The target is a hemerythrin-like domain-containing protein from Nitrospirota.

Target sequence: MVEKGIQWNEAFITGIEVMDYHHEGMLEKIKELFDVLDKGQEIASIKALAVIFGSFLASHFTLEEMLQQKFAYPDFSSHSNQHRWLSDYFSDLIPLIDSKSTSPDFVTVTRNFIMDWYHAYVSHINSQDKQLAEFLKTKL

Starting minibinder sequence: QEIEIFLRQPLENLKVLLKRGNLKEVLLPLVKVLFDPSDPDADVDIEEIEIDPESGIITLVVKDGDGEERRIRIRVRR

In silico complex, binder last:
Amino acid sequence: MVEKGIQWNEAFITGIEVMDYHHEGMLEKIKELFDVLDKGQEIASIKALAVIFGSFLASHFTLEEMLQQKFAYPDFSSHSNQHRWLSDYFSDLIPLIDSKSTSPDFVTVTRNFIMDWYHAYVSHINSQDKQLAEFLKTKL
Amino acid sequence: QEIEIFLRQPLENLKVLLKRGNLKEVLLPLVKVLFDPSDPDADVDIEEIEIDPESGIITLVVKDGDGEERRIRIRVRR
């Protein structure tokens, strides 16, 4: 069952176009991952899409860190540490898929893992990304 | 002019991106931000991608709206 709480909405808007565009793209990618999981695709296809999403996530965090470095954001260290934490959290999805691939609860466990990660990511957007956006508004 | 970007992820993920054809889609936003940090639709595109999967170095040839080509190096590291 696709989780309807994964939707772009105005509460995610930071006001920095490059951030908002990329955030919207990330939400579309996570919806794709849920859709593939719910359709019962092959484990190898689900795992490959999880890897691909992880690469989009790495690109997204890199984009934000490039902006922070370009404009000498004072809280770069705190913000980049949270990027590292979220990246490491998501990367545990791959060994989870491997360990649960033949389990009857695979879809439920995998879905719950991704949803828990997503809530942490949304919290990051609404806190540290909005703080960054307020700083960037004085620079862009 | 040579610009270097660091992309933190496992090298083995690069092989998946190559097989599935997602590499340009992953990298283009980074290129666009380099050219115009205020415009997600900056007028630049990736013309060529050269990949060394052993070292994790990706070399991009990018072309802007004036037709000028540049090289960007992306280092993929854990």

All structures here, and every gain, loss or tie in binding, were computed rather than measured.

The first round changed D to H at position 41, which made the binder stickier toward the target in the model. In this binder loop, D41 had only grazed the target's Y21, whereas the histidine rested against it. A flat imidazole is probably a better partner for a tyrosine ring than a short, heavily hydrated carboxylate. The gain came even though binder E25 lost its salt bridge to target K29 and binder V33 lost contact with target V18. H41 was carried forward in the running best.

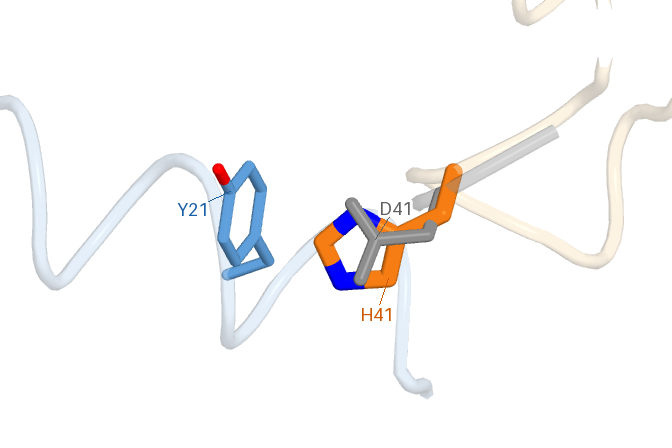
D to H at binder position 41 beside target Y21, with the old side chain in gray, the new one in orange and the target residue in blue. Here and below, any dashes link polar atoms that lie close in one sampled model; the discussion ignores those that don't recur across predictions.

With V to T at position 26, the binder was predicted to bind far less strongly. V26, in the binder's second helix, had lain against target S55 and F56 and made a backbone hydrogen bond to S59. Threonine kept both serine contacts but lost F56. The two side chains are nearly the same size, so the likely problem was a hydroxyl replacing a methyl beside a greasy aromatic ring. Valine stayed.

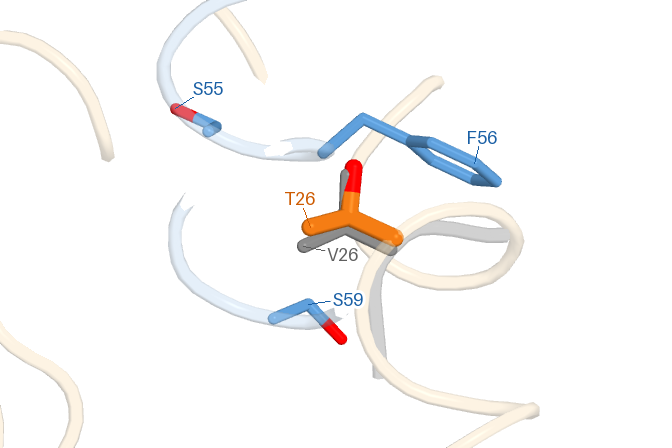
V to T at binder position 26, with target S55, F56 and S59.

Following V to H at position 33, further along that helix, computed affinity fell far below the running best. Histidine touched the same target residues as valine had, L63, M66 and L67. Elsewhere, binder P37 came away from target K70 and L140, while binder L17 picked up target V51. My reading is that a larger, polar ring suited this hydrophobic patch poorly and disturbed the loop after the helix. The substitution was dropped.

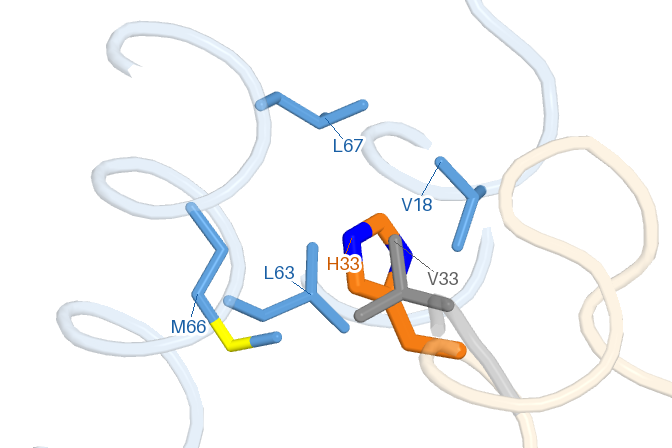
V to H at binder position 33, with target V18, L63, M66 and L67.

After F to D at position 6, the complex was predicted to form much less readily. This position in the binder's first strand hardly met the target: phenylalanine skimmed T62 and aspartate skimmed A58. Binder Q9 lost its hydrogen bond to target S55, and binder E25 regained its salt bridge to target K29. These contacts did not readily explain so large a drop. Aspartate is a poor strand former, so the damage may have been to the binder's own fold. F6 was retained.

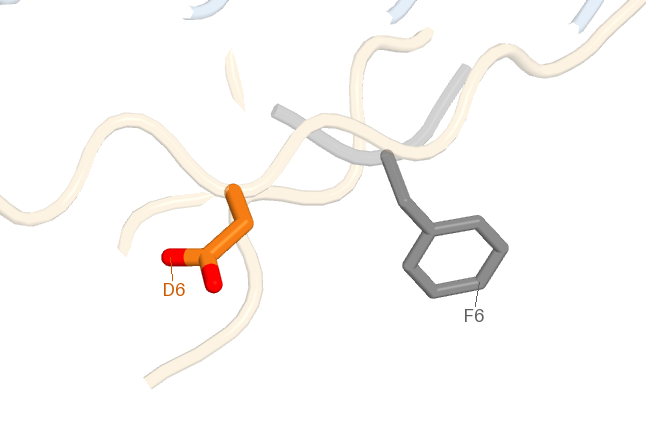
F to D at binder position 6, with the old binder laid onto the new pose and no target residue close enough to draw.

I'd call the next round, P to W at position 37, a loser for predicted binding. The proline, in the loop after the binder's second helix, had contacted target K70, F71 and L140. Tryptophan kept K70 and F71, gave up L140 and reached M66 and L67, while binder V33 lost its hold on L67. The big indole may have crowded a patch the helix already covered. Contacts gained between binder R20 and target A48, and between binder E25 and target K29, did not make up the difference, so proline stayed.

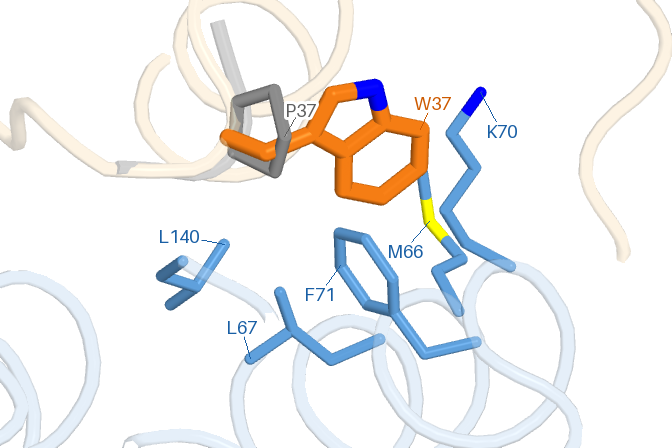
P to W at binder position 37, with target M66, L67, K70, F71 and L140.

The binder bearing L to R at position 30 was expected to engage the target far less tightly than the running best. L30 had reached from the second helix into a cluster of target S59, T62, L63 and M66. With arginine, the binder could not be placed reliably, so there were no new contacts to interpret. Burying a long, charged side chain among those uncharged residues would plausibly be costly. The running best was unchanged.

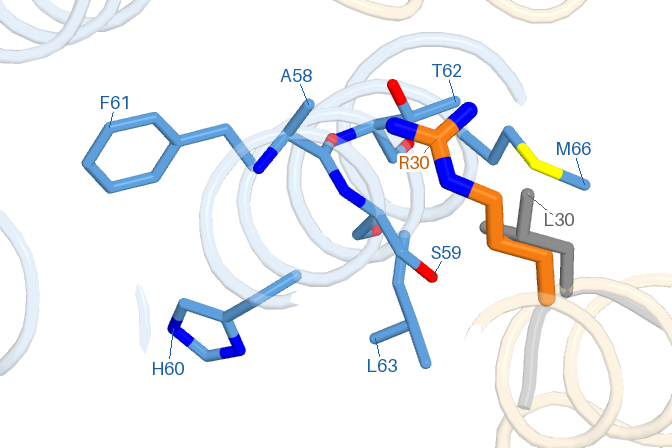
L to R at binder position 30, with the variant laid onto the earlier design's pose beside target A58, S59, H60, F61, T62, L63 and M66.

In the model, P to K at position 40 left the binder much less sticky toward the target. This loop proline had nestled against target E17, V18 and Y21, and lysine kept only Y21, forming no salt bridge with E17. Binder H41 also lost target Y21 and binder P37 lost target L140, although binder R20 gained target A48. Proline restricts the backbone, so I suspect it had held the loop in a shape that positioned its neighbors too. Lysine was not kept.

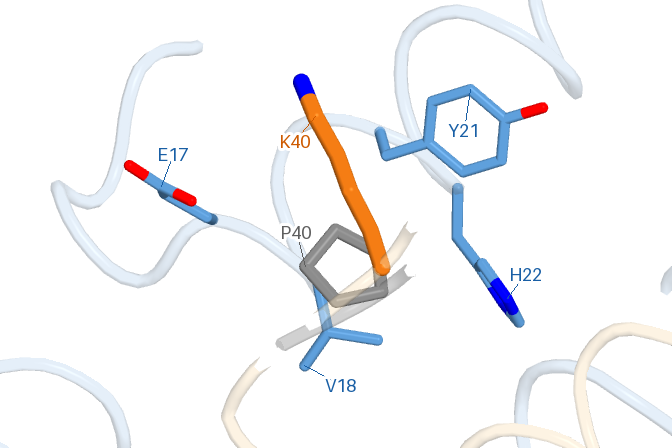
P to K at binder position 40, with target E17, V18, Y21 and H22.

Given L to Q at position 30, the binder was predicted to bind much more weakly. As with arginine, no dependable arrangement of the complex emerged to compare with leucine's fit among target S59, T62, L63 and M66. Glutamine is neutral and closer to leucine in size, so charge and length alone could not account for both results. Together they suggested that this site needed a hydrophobic side chain. Leucine remained.

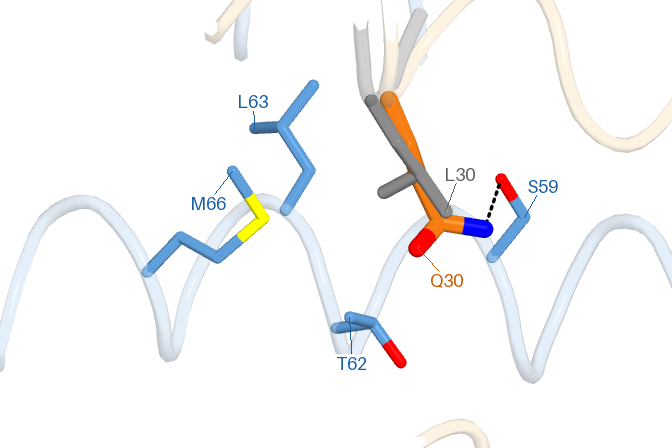
L to Q at binder position 30, with target S59, T62, L63 and M66.

Predicted affinity after Q to Y at position 9 held about level with the running best. Q9, in the loop between the binder's first strand and first helix, had touched target S55 and hydrogen bonded to it. Tyrosine lay across target G54, S55 and A58 and hydrogen bonded to the backbone of V51 instead. The broader contact brought no clear benefit, perhaps because one set of interactions simply replaced another of similar worth. The running best kept Q9.

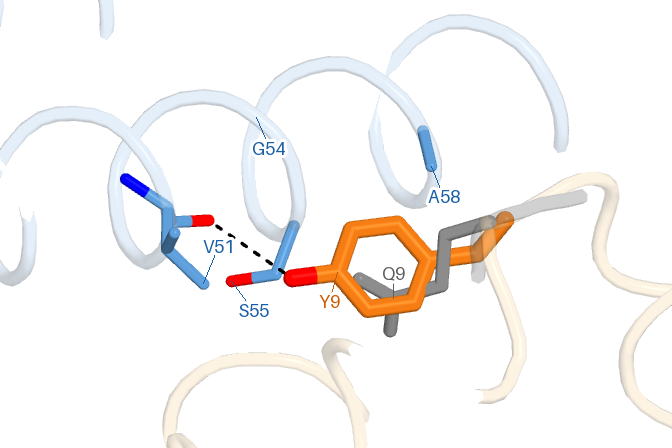
Q to Y at binder position 9, with target V51, G54, S55 and A58.

Upon substitution of L to H at position 17, the modelled complex formed far less readily. L17, in the binder's first helix, had leaned on target I52 and S55. Histidine kept both, added V51 and hydrogen bonded to S55, and the salt bridge from binder E25 to target K29 returned. The contacts alone therefore did not explain the loss. Possibly the new hydrogen bond could not repay the cost of stripping water from a polar ring beside V51 and I52. Histidine was discarded.

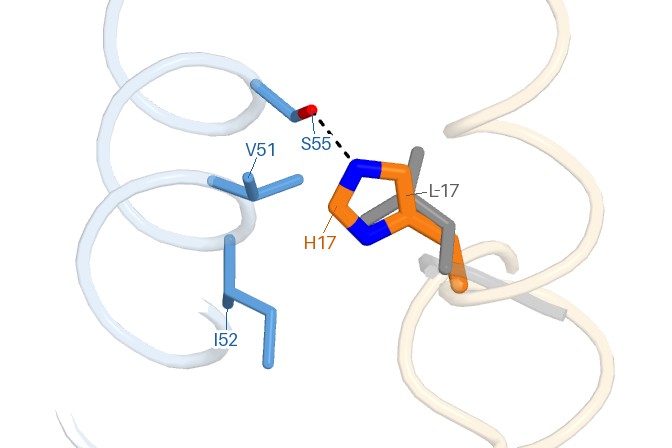
L to H at binder position 17, with target V51, I52 and S55.

I'd rate P to H at position 40 a heavy loser for computed binding. Histidine preserved the proline's contacts with target E17, V18 and Y21, while binder R20 gained target A48 and binder E25 paired with target K29. But binder H41 again parted from target Y21, as it had with lysine at position 40. That shared loss supported the idea that proline mattered for shaping the loop and presenting H41. P40 stayed.

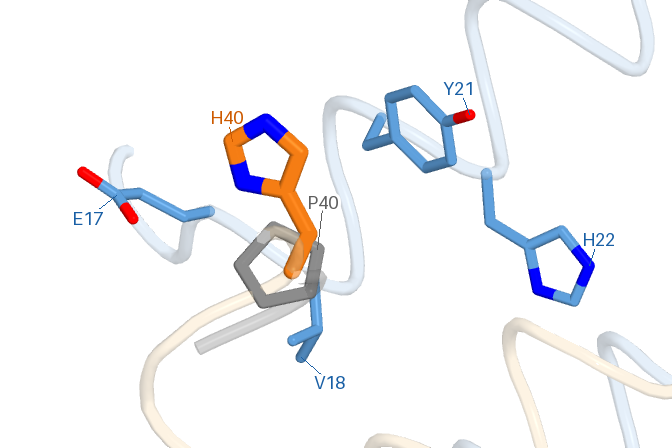
P to H at binder position 40, with target E17, V18, Y21 and H22.

The binder carrying L to F at position 17 was predicted to hold the target less tightly than the running best. Phenylalanine still touched target S55 but lost I52, and binder E25 again bridged to target K29. The setback was smaller than with histidine, which suggested that staying nonpolar helped, but that either ring fit less well than leucine's branched chain. L17 was retained.

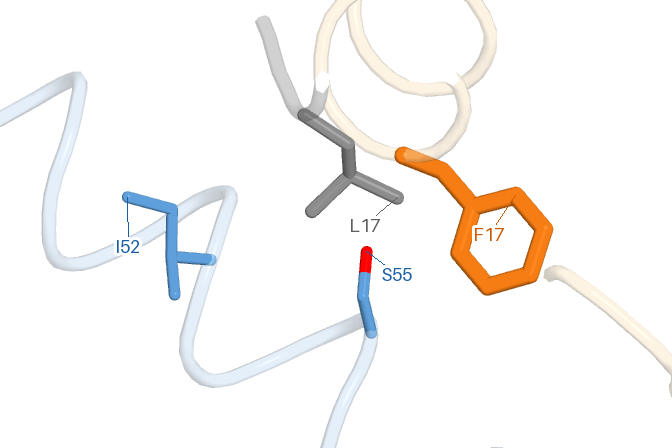
L to F at binder position 17, with target I52 and S55.

Q to M at position 9 rendered the modelled binder stickier toward the target. Methionine stayed against target S55 without the glutamine's hydrogen bond, and binder N13 now hydrogen bonded to that serine instead. A slim, flexible, nonpolar chain may have covered the surface while leaving room for N13 to satisfy the hydroxyl, a handover not seen with the bulkier tyrosine. M9 joined H41 in the running best.

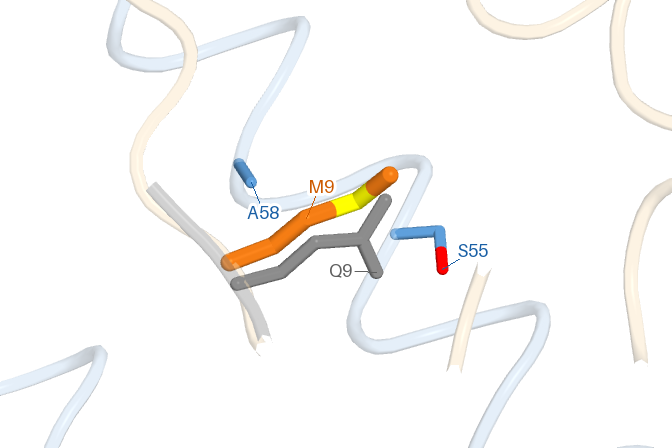
Q to M at binder position 9, with target S55 and A58.

With L to A at position 7, the binder was expected to bind far less strongly. L7 had extended from the first strand onto target A58, whereas alanine only brushed target T62. Binder M9 picked up the A58 contact and binder R8 formed a salt bridge with target E65, but these did not compensate. Removing most of the leucine probably left a gap at the interface, and perhaps within the binder too. Leucine was kept.

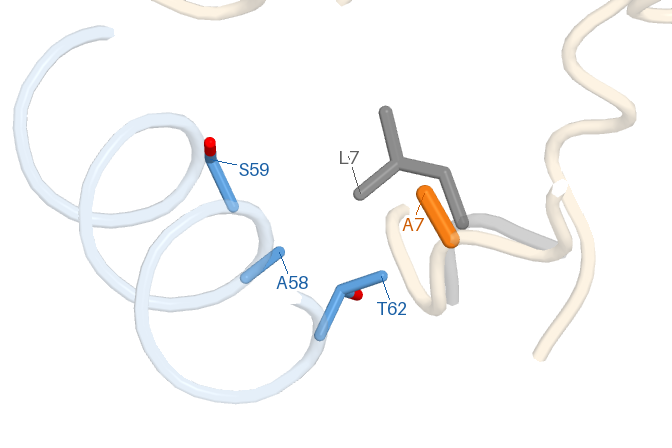
L to A at binder position 7, with target A58, S59 and T62.

Relative to the running best, computed affinity was roughly maintained after E to D at position 25. In the binder's second helix, both acids lay against target F56, and neither formed a salt bridge with target K29. Shortening the side chain by a methylene while keeping its charge apparently mattered little. The substitution was not carried forward.

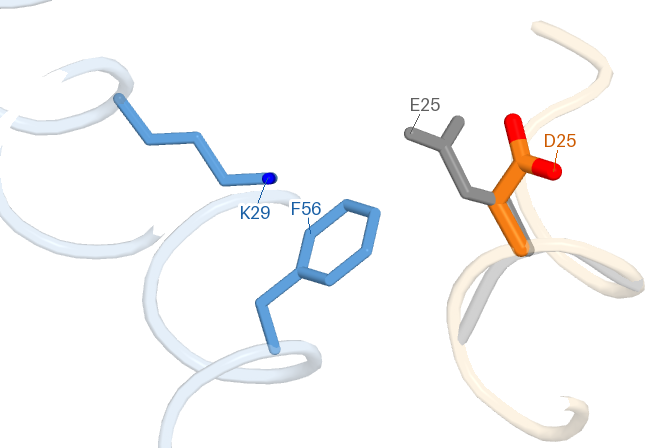
E to D at binder position 25, with target K29 and F56.

I'd call F to Y at position 6 neutral for predicted binding. Both rings only grazed target T62, and a new salt bridge between binder R78 and target D88 brought no evident gain. Tyrosine, unlike aspartate, preserves aromatic bulk and a preference for strands, which fit the idea that this position mainly supported the binder's fold. F6 stayed.

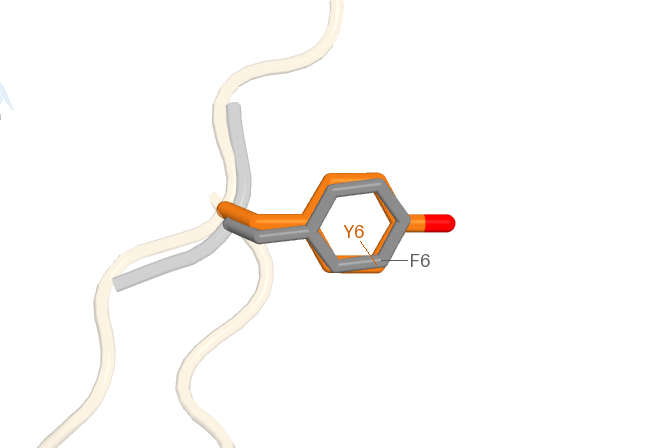
F to Y at binder position 6, with no target residue close enough to draw.

The best design overall combined D to H at position 41 with Q to M at position 9. It was predicted to bind far better than the starting binder, and its interface was modelled with confidence.

Final sequence: QEIEIFLRMPLENLKVLLKRGNLKEVLLPLVKVLFDPSDPHADVDIEEIEIDPESGIITLVVKDGDGEERRIRIRVRR

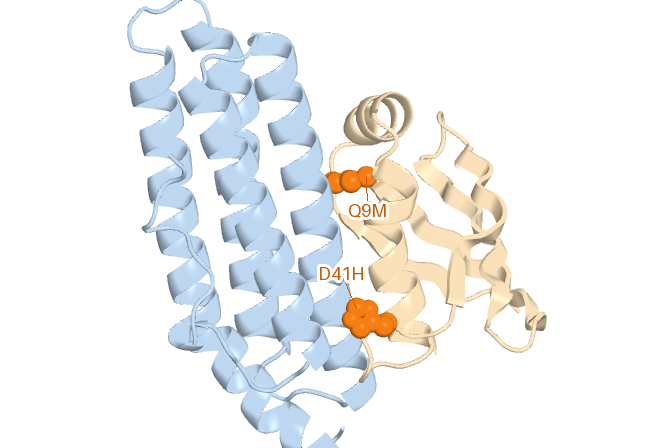
The whole final complex, with the target in pale blue, the binder in pale orange and the substituted binder side chains M9 and H41 as orange spheres.

For this target, the predictions favored well-fitted nonpolar side chains along the helical surface from A48 to L67. The binder's second helix supplied V26 against target F56, L30 among S59, T62, L63 and M66, and V33 against L63, M66 and L67. Binder leucines at positions 17 and 7 covered target I52 and A58, respectively. Beside target S55, the models preferred methionine at binder position 9, with N13 providing the hydrogen bond. In the binder loop after the second helix, they favored P37 against target K70 and L140, and P40 followed by histidine against target Y21. Binder position 6 accepted either aromatic residue tried, and position 25 either acid.

The predictions argued against polar or charged replacements at binder positions 17, 26, 30 and 33, bulky rings at 17 or 37, trimming L7, aspartate at 6, and replacing P40. Extra salt bridges and hydrogen bonds appeared in several variants that fared no better or much worse, so they were a poorer guide to predicted binding than snug hydrophobic contact and a preserved loop.